The surface this binder covers on an Actinomycetes ester cyclase runs across the face of a β-sheet and onto the loops and helices beside it. Much of it is hydrophobic, with acidic side chains scattered among the greasy ones. The binder, a 68-residue miniprotein, lays two helices and their connecting loop over it.

Nothing here was made or tested in a lab: all structures and binding effects are computed predictions.

Target sequence: MTSEQTTKDSANVHVVRRFIDEVVNGGKTELIEELWHADLVWEGGSLGEQKGIDAYKKMMGGGGGTNRWIGLHLVVHDTFESGDQVVVTFTNSGQRKGRLFGIFPFTSKRGSWNGVGVYTLRDGKIARGWFVEDVVAMLRSLGAAGALNMITSGGK

Starting binder: MSPKIRRVNEEMLREDRRFLRTTEERIEHLEANDGFSPEAKRKLLRIKREFARNDRKLIREIERALAQ

Predicted structure:
Amino acid sequence: MTSEQTTKDSANVHVVRRFIDEVVNGGKTELIEELWHADLVWEGGSLGEQKGIDAYKKMMGGGGGTNRWIGLHLVVHDTFESGDQVVVTFTNSGQRKGRLFGIFPFTSKRGSWNGVGVYTLRDGKIARGWFVEDVVAMLRSLGAAGALNMITSGGK
Amino acid sequence: MSPKIRRVNEEMLREDRRFLRTTEERIEHLEANDGFSPEAKRKLLRIKREFARNDRKLIREIERALAQ
């Protein structure tokens, strides 16, 4: 069965879109229990694997104190579906407060970078997910390009 | 190079190499899925190449800095 021809309006696509629109962009972390399985697996790039809905909610709730992102927003460009997988391509954006490596301040500039998210669904809920994002583009667009150049020149 | 800047370069190199490998492997699994259209695979390939190009350029800069 060739499932890529299903419309973006499939039940699985709708679940992923609600997660992006209401949880990721809208901050409604209480909806995670509605949209994700309790035994979920998340493979969040450099943050490693998160198992179980409680660990994931803690991660999404910004544990560890001050929120260092302002105005995060994810715009979906393409949605592809095959079997139980939904793949989205997107542009993420926002401002970063703080210092790169504790040394180089980010600017107040709003950055923008591309990414791919992959969601595996089971019985209408998300069971596994992962993102990859263009981290280099992220750092340079957030105004850290000068800092990166200084670091990679050895401080020269 | 100061010890602090060397440590930052070493950590960045380790993280960037891991990120490049993970990104390519994950997108390649999607490319190998016959359930995705040629158009989807072309878009995924373009994204993989874009991310790899940016990351490889930074890796080379870090390697050069650490070799001095």

Each variant adds mutations to the incumbent, the best binder so far, and is compared with it. Mutations always refer to the binder.

## Variant 1: L44Y, F51Y, D55S

Together, L44Y, F51Y and D55S are predicted to diminish binding sharply. The variant cannot be placed reliably on the target, so its contacts are unknown. In the starting binder, helix 2 sets L44 against target F80 and F51 across target N114, G115 and V132 to D134, while D55 grazes target V136. Either tyrosine could crowd the sheet, though that is conjecture. The start remains the incumbent.

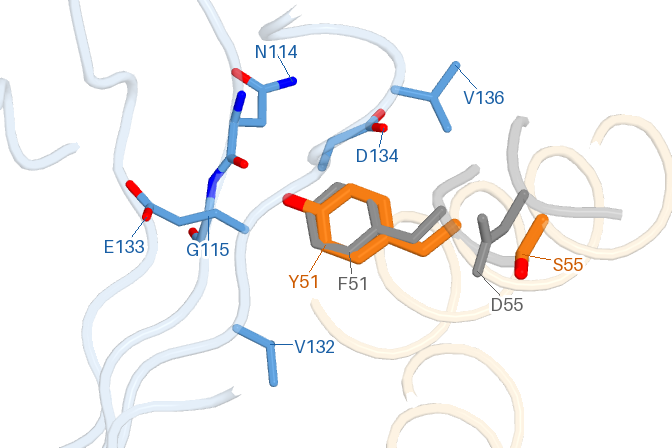
F51Y and D55S, overlaid on the starting pose near target N114, G115, V132 to D134 and V136, with old side chains gray, new ones orange and target residues blue. Here and below, any dashes link polar atoms that lie close in one sampled model; the discussion ignores those that don't recur across predictions.

## Variant 2: V8L, K48I

With V8L and K48I, predicted affinity increases. K48, on helix 2, had no lasting partner, whereas isoleucine settles against target V116 and V132. On helix 1, position 8 gives up target F101 and I151 and only brushes I103. The new hydrophobic contact between I48 and the valines is the likelier benefit, although neither mutation is tested alone. Both carry forward.

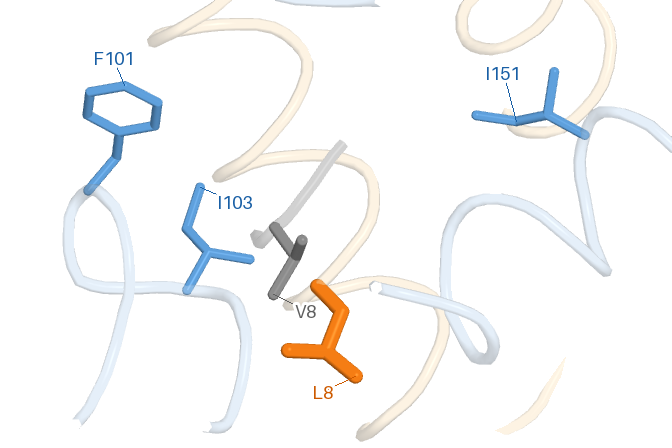
V8L beside target F101, I103 and I151.

## Variant 3: L58Y, R64Q

L58Y with R64Q leaves predicted binding about the same. Late in helix 2, tyrosine keeps the leucine's contact with target V136 but loses L148, so the larger ring brings no evident advantage. Position 64 stays clear of the target with either side chain. The incumbent stands.

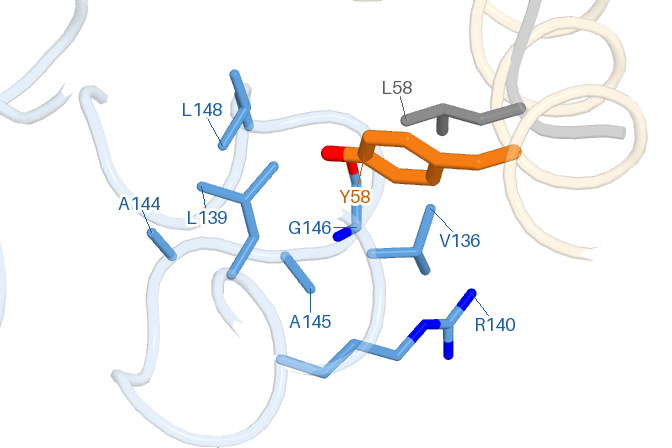
L58Y among target V136, L139, R140 and L148.

## Variant 4: K43R, L44A

The K43R and L44A variant ranks level with the incumbent. Arginine preserves the salt bridge to target D78 and leans on F80. Alanine retains only a faint touch of target V87 and V116, where leucine engaged both, along with F80. Either that packing is dispensable or the arginine compensates. Neither mutation is kept.

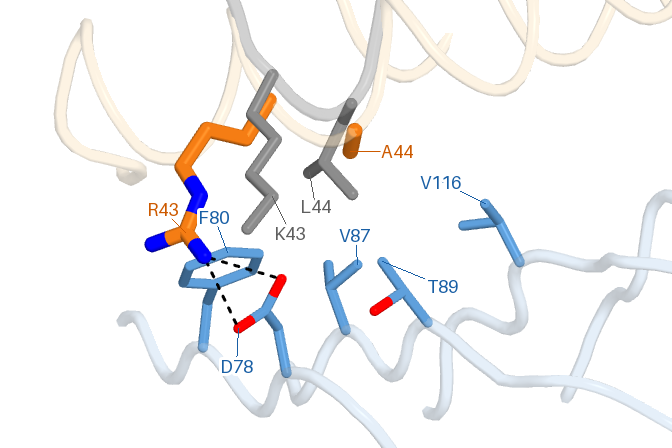
K43R and L44A over target D78, F80, V87 and V116.

## Variant 5: E11V, F19Q

Predicted affinity hardly moves with E11V and F19Q, both on helix 1. Valine meets target I103 as glutamate did. Glutamine loses the ring's contact with target F101 but stays against V135 and hydrogen-bonds to the backbone of S46. Position 19 apparently borders both polar and greasy surface and need not be aromatic. The incumbent is unchanged.

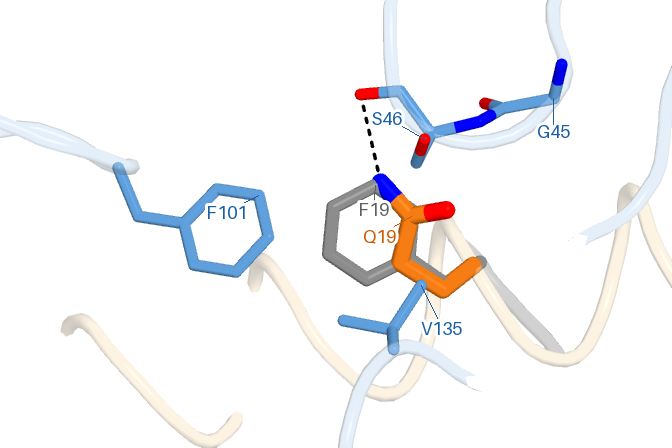
F19Q near target S46, F101 and V135.

## Variant 6: M12L, L44I

M12L and L44I are predicted to stabilize the complex. Leucine 12 holds target I103 and F104 but releases L139, and isoleucine 44 holds target F80 and V87 but releases V116. The contacts don't explain the gain, though these branched, less flexible side chains may fit their hydrophobic sites better. This becomes the incumbent.

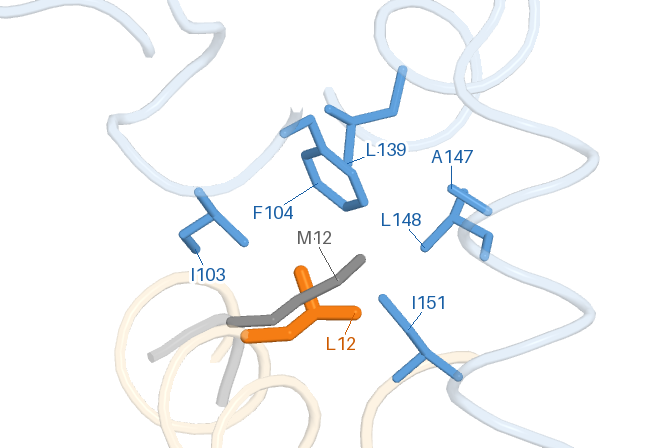
M12L with target I103, F104 and L139.

## Variant 7: L12R, F36Y, F51L

A binder carrying L12R, F36Y and F51L is predicted to bind more weakly, and it sits differently on the target. Arginine leaves target I103 and F104 for F101 and I151, bringing charge to a greasy patch. Leucine 51 falls short of target N114 and G115. In the connecting loop, tyrosine keeps the phenylalanine's partners and adds a hydrogen bond to target Q85, which seemingly cannot offset the rest. All three are dropped.

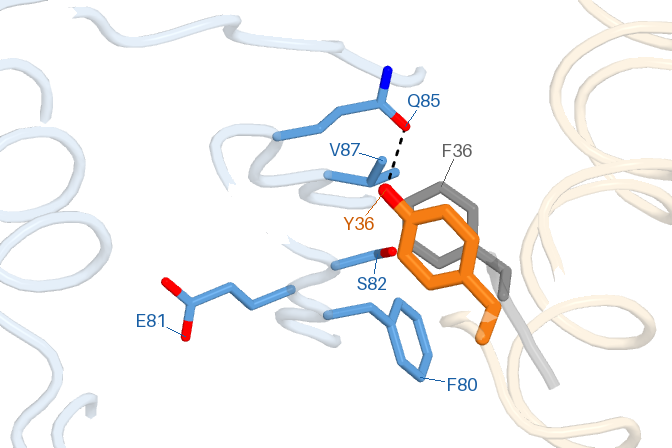
F36Y against target F80, E81, S82, Q85 and V87.

## Variant 8: L8M, F19K, N54E

Predicted affinity decreases with L8M, F19K and N54E. Methionine keeps the contact with target I151, while lysine trades target F101 for a hydrogen bond to the backbone of E133. On helix 2, N54E removes a hydrogen bond to target D134 and loosens contact with V136. Replacing a donor with a negative charge near that aspartate is a plausible cost. The incumbent stays.

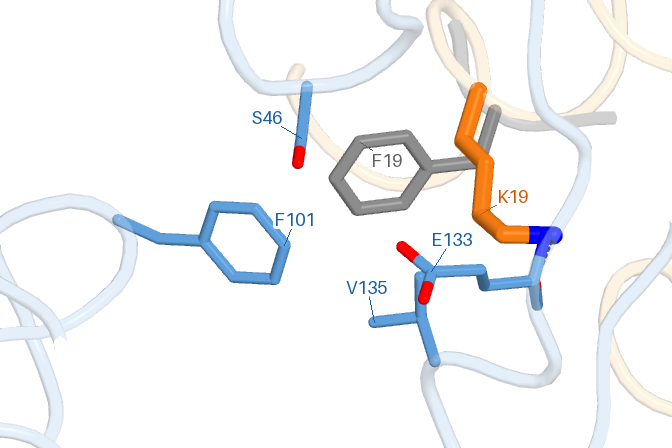
F19K near target F101, E133 and V135.

## Variant 9: I47R, E61K

I47R plus E61K makes no clear difference to predicted binding. Arginine's long stem covers target T89 and V116 as isoleucine did, and the side chain also reaches N114 and hydrogen-bonds to the backbone of F90. Near the end of helix 2, position 61 rests on target T152 with either charge. The pair is not adopted.

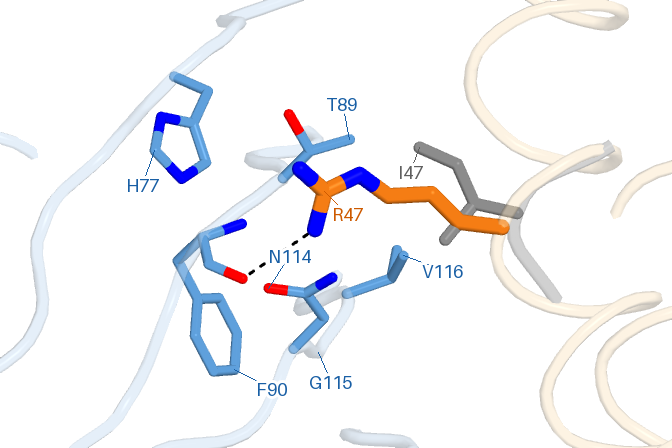
I47R across target T89, F90, N114 and V116.

## Variant 10: F51N, E61N

The variant with F51N and E61N ranks far worse. Asparagine 51 keeps target V132 and D134 but uncovers N114, G115 and E133, and asparagine 61 scarcely reaches target T152. Binder L30 also loses target W130. Glycine leaves backbone exposed for a flat ring to cover, so a small polar replacement for F51 is the main suspect. The incumbent holds.

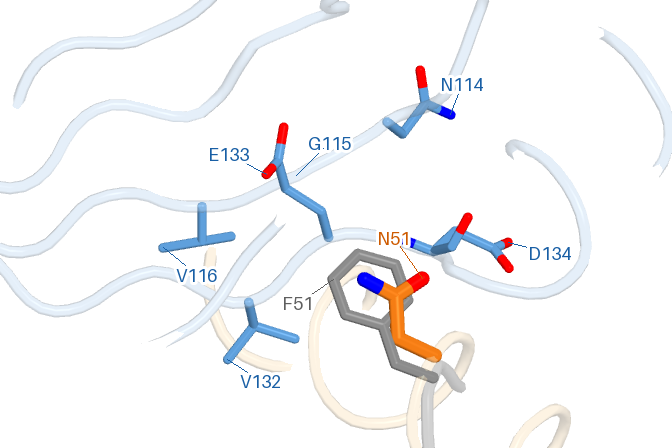
F51N above target N114, G115 and V132 to D134.

## Variant 11: L8I, F19L, F51E

L8I, F19L and F51E are predicted to destabilize the complex. Isoleucine 8 adds target I103 to its contact with I151, but leucine 19 loses target F101 and only skims V135. Glutamate 51 no longer spans target N114 and G115, and it puts an acid against D134, which probably repels it. None is retained.

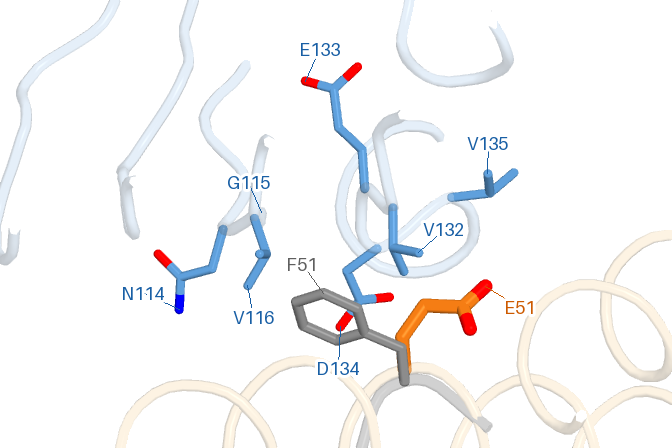
F51E by target N114, G115 and V132 to D134.

## Variant 12: E15D, F19L, D55S

Combining E15D, F19L and D55S is predicted to diminish binding. The shorter aspartate at 15 loses target I103, leucine 19 keeps target V135 without F101, and serine 55 gives up a marginal touch of target V135 and V136. Binder E11 and L12 also slip off target I103 and F104, respectively, suggesting a looser grip by helix 1. The incumbent remains.

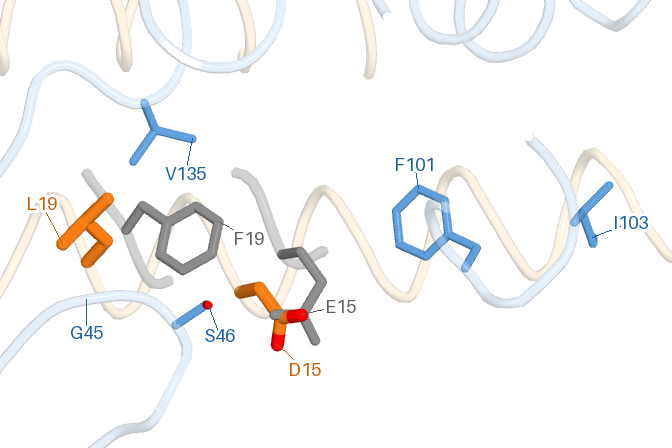
E15D and F19L near target F101, I103 and V135.

## Variant 13: A40F, L58M

With A40F and L58M, the binder is predicted to bind more weakly. Early in helix 2, phenylalanine adds target V87 to alanine's contact with F80, while methionine 58 exchanges target L148 for L139. Binder F36 loses target E81, and I5 loses target I151 and G154. The new ring may crowd the neighboring loop, but the cause is unresolved. Both are discarded.

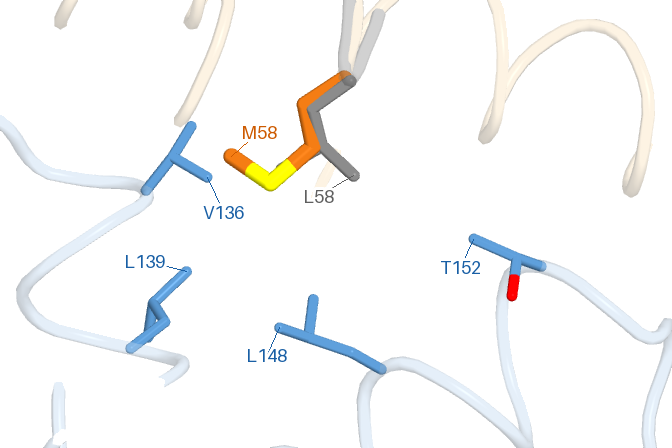
L58M among target V136, L139 and L148.

## Variant 14: E11D, E15W

E11D with E15W ranks about even with the incumbent. Tryptophan spreads from target I103 onto F101, V135 and L139, while the shortened residue 11 nearly loses I103. The two effects may cancel, or the extra hydrophobic coverage may be worth little from this position. Neither carries forward.

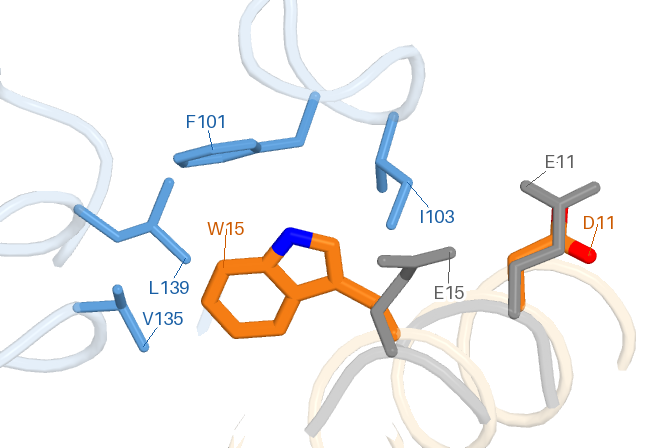
E11D and E15W by target F101, I103, V135 and L139.

## Variant 15: D16F, F19I, E61K

D16F, F19I and E61K are predicted to boost binding. D16 made no persistent contact, but phenylalanine there nestles among target F101, V135, V136 and L139. Isoleucine 19 keeps target F101 and V135 and adds S46, and lysine 61 hydrogen-bonds to target T152. Since E61K also appeared in a neutral variant, filling the hydrophobic patch from position 16 seems the likeliest source of the gain. All three join the incumbent.

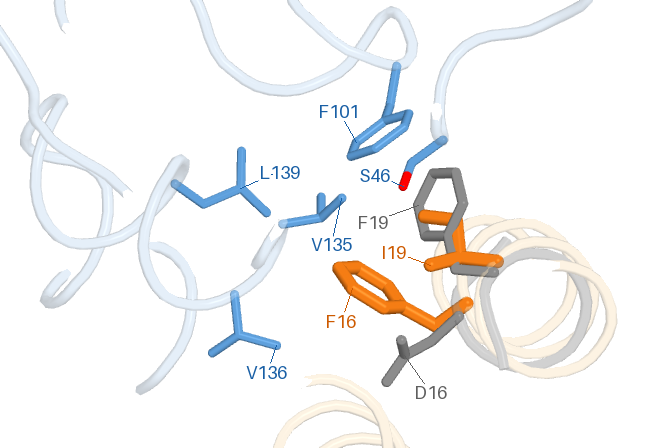
D16F and F19I against target S46, F101, V135, V136 and L139.

## Variant 16: L8V, K61E

Restoring two starting residues with L8V and K61E leaves predicted affinity essentially unchanged. Valine reaches target I103 and I151 just as leucine does, and glutamate loses the hydrogen bond to target T152. This suggests that V8L and E61K contribute little here, and that their companion mutations mattered more. The incumbent is retained.

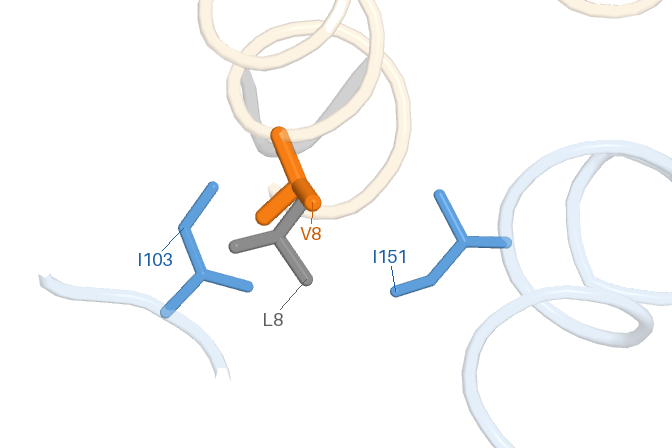
L8V beside target I103 and I151.

## What this target wants

The best design is variant 15, which carries V8L, M12L, D16F, F19I, L44I, K48I and E61K. It ranks far better than the start, and its interface is predicted with confidence.

Final binder: MSPKIRRLNEELLREFRRILRTTEERIEHLEANDGFSPEAKRKILRIIREFARNDRKLIRKIERALAQ

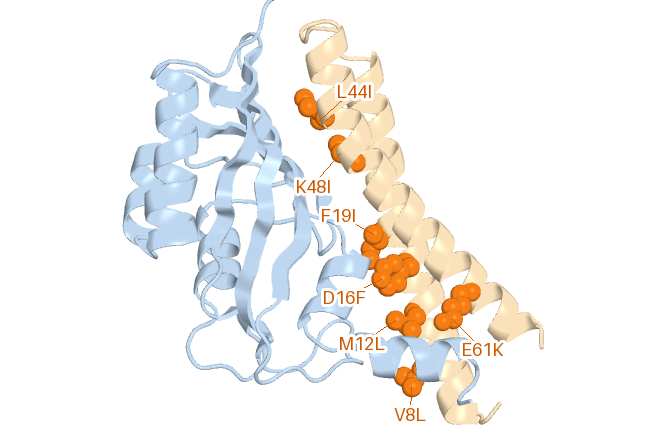
The final complex, with the target pale blue, the binder pale orange and side chains that differ from the start as orange spheres.

The predictions favor hydrophobic coverage of two regions. On the sheet, binder F51 lies over target N114, G115 and V132 to D134, I48 meets target V116 and V132, and F36 and I44 cover target F80 and V87. On the adjoining loop and helices, binder L12 meets target I103 and F104, while F16 and I19 share target F101 and V135. Because mutations came in groups, each one's contribution is inferred.

Position 51 looks best left as phenylalanine, since every variant that replaced it ranked worse. The predictions also favor keeping a hydrogen-bond donor at 54 for target D134, and a small residue at 40. Positions 11, 43, 47 and 61 appear more forgiving, as does the choice of valine or leucine at 8.

The things to avoid are charge at 12, acids facing target D134, and lysine or leucine at 19, all seen only in variants predicted to bind more weakly. Extra bulk or an extra hydrogen bond does not reliably help. The most promising move is to put a hydrophobic side chain where an idle charged residue faces greasy target surface, as at 16 and 48.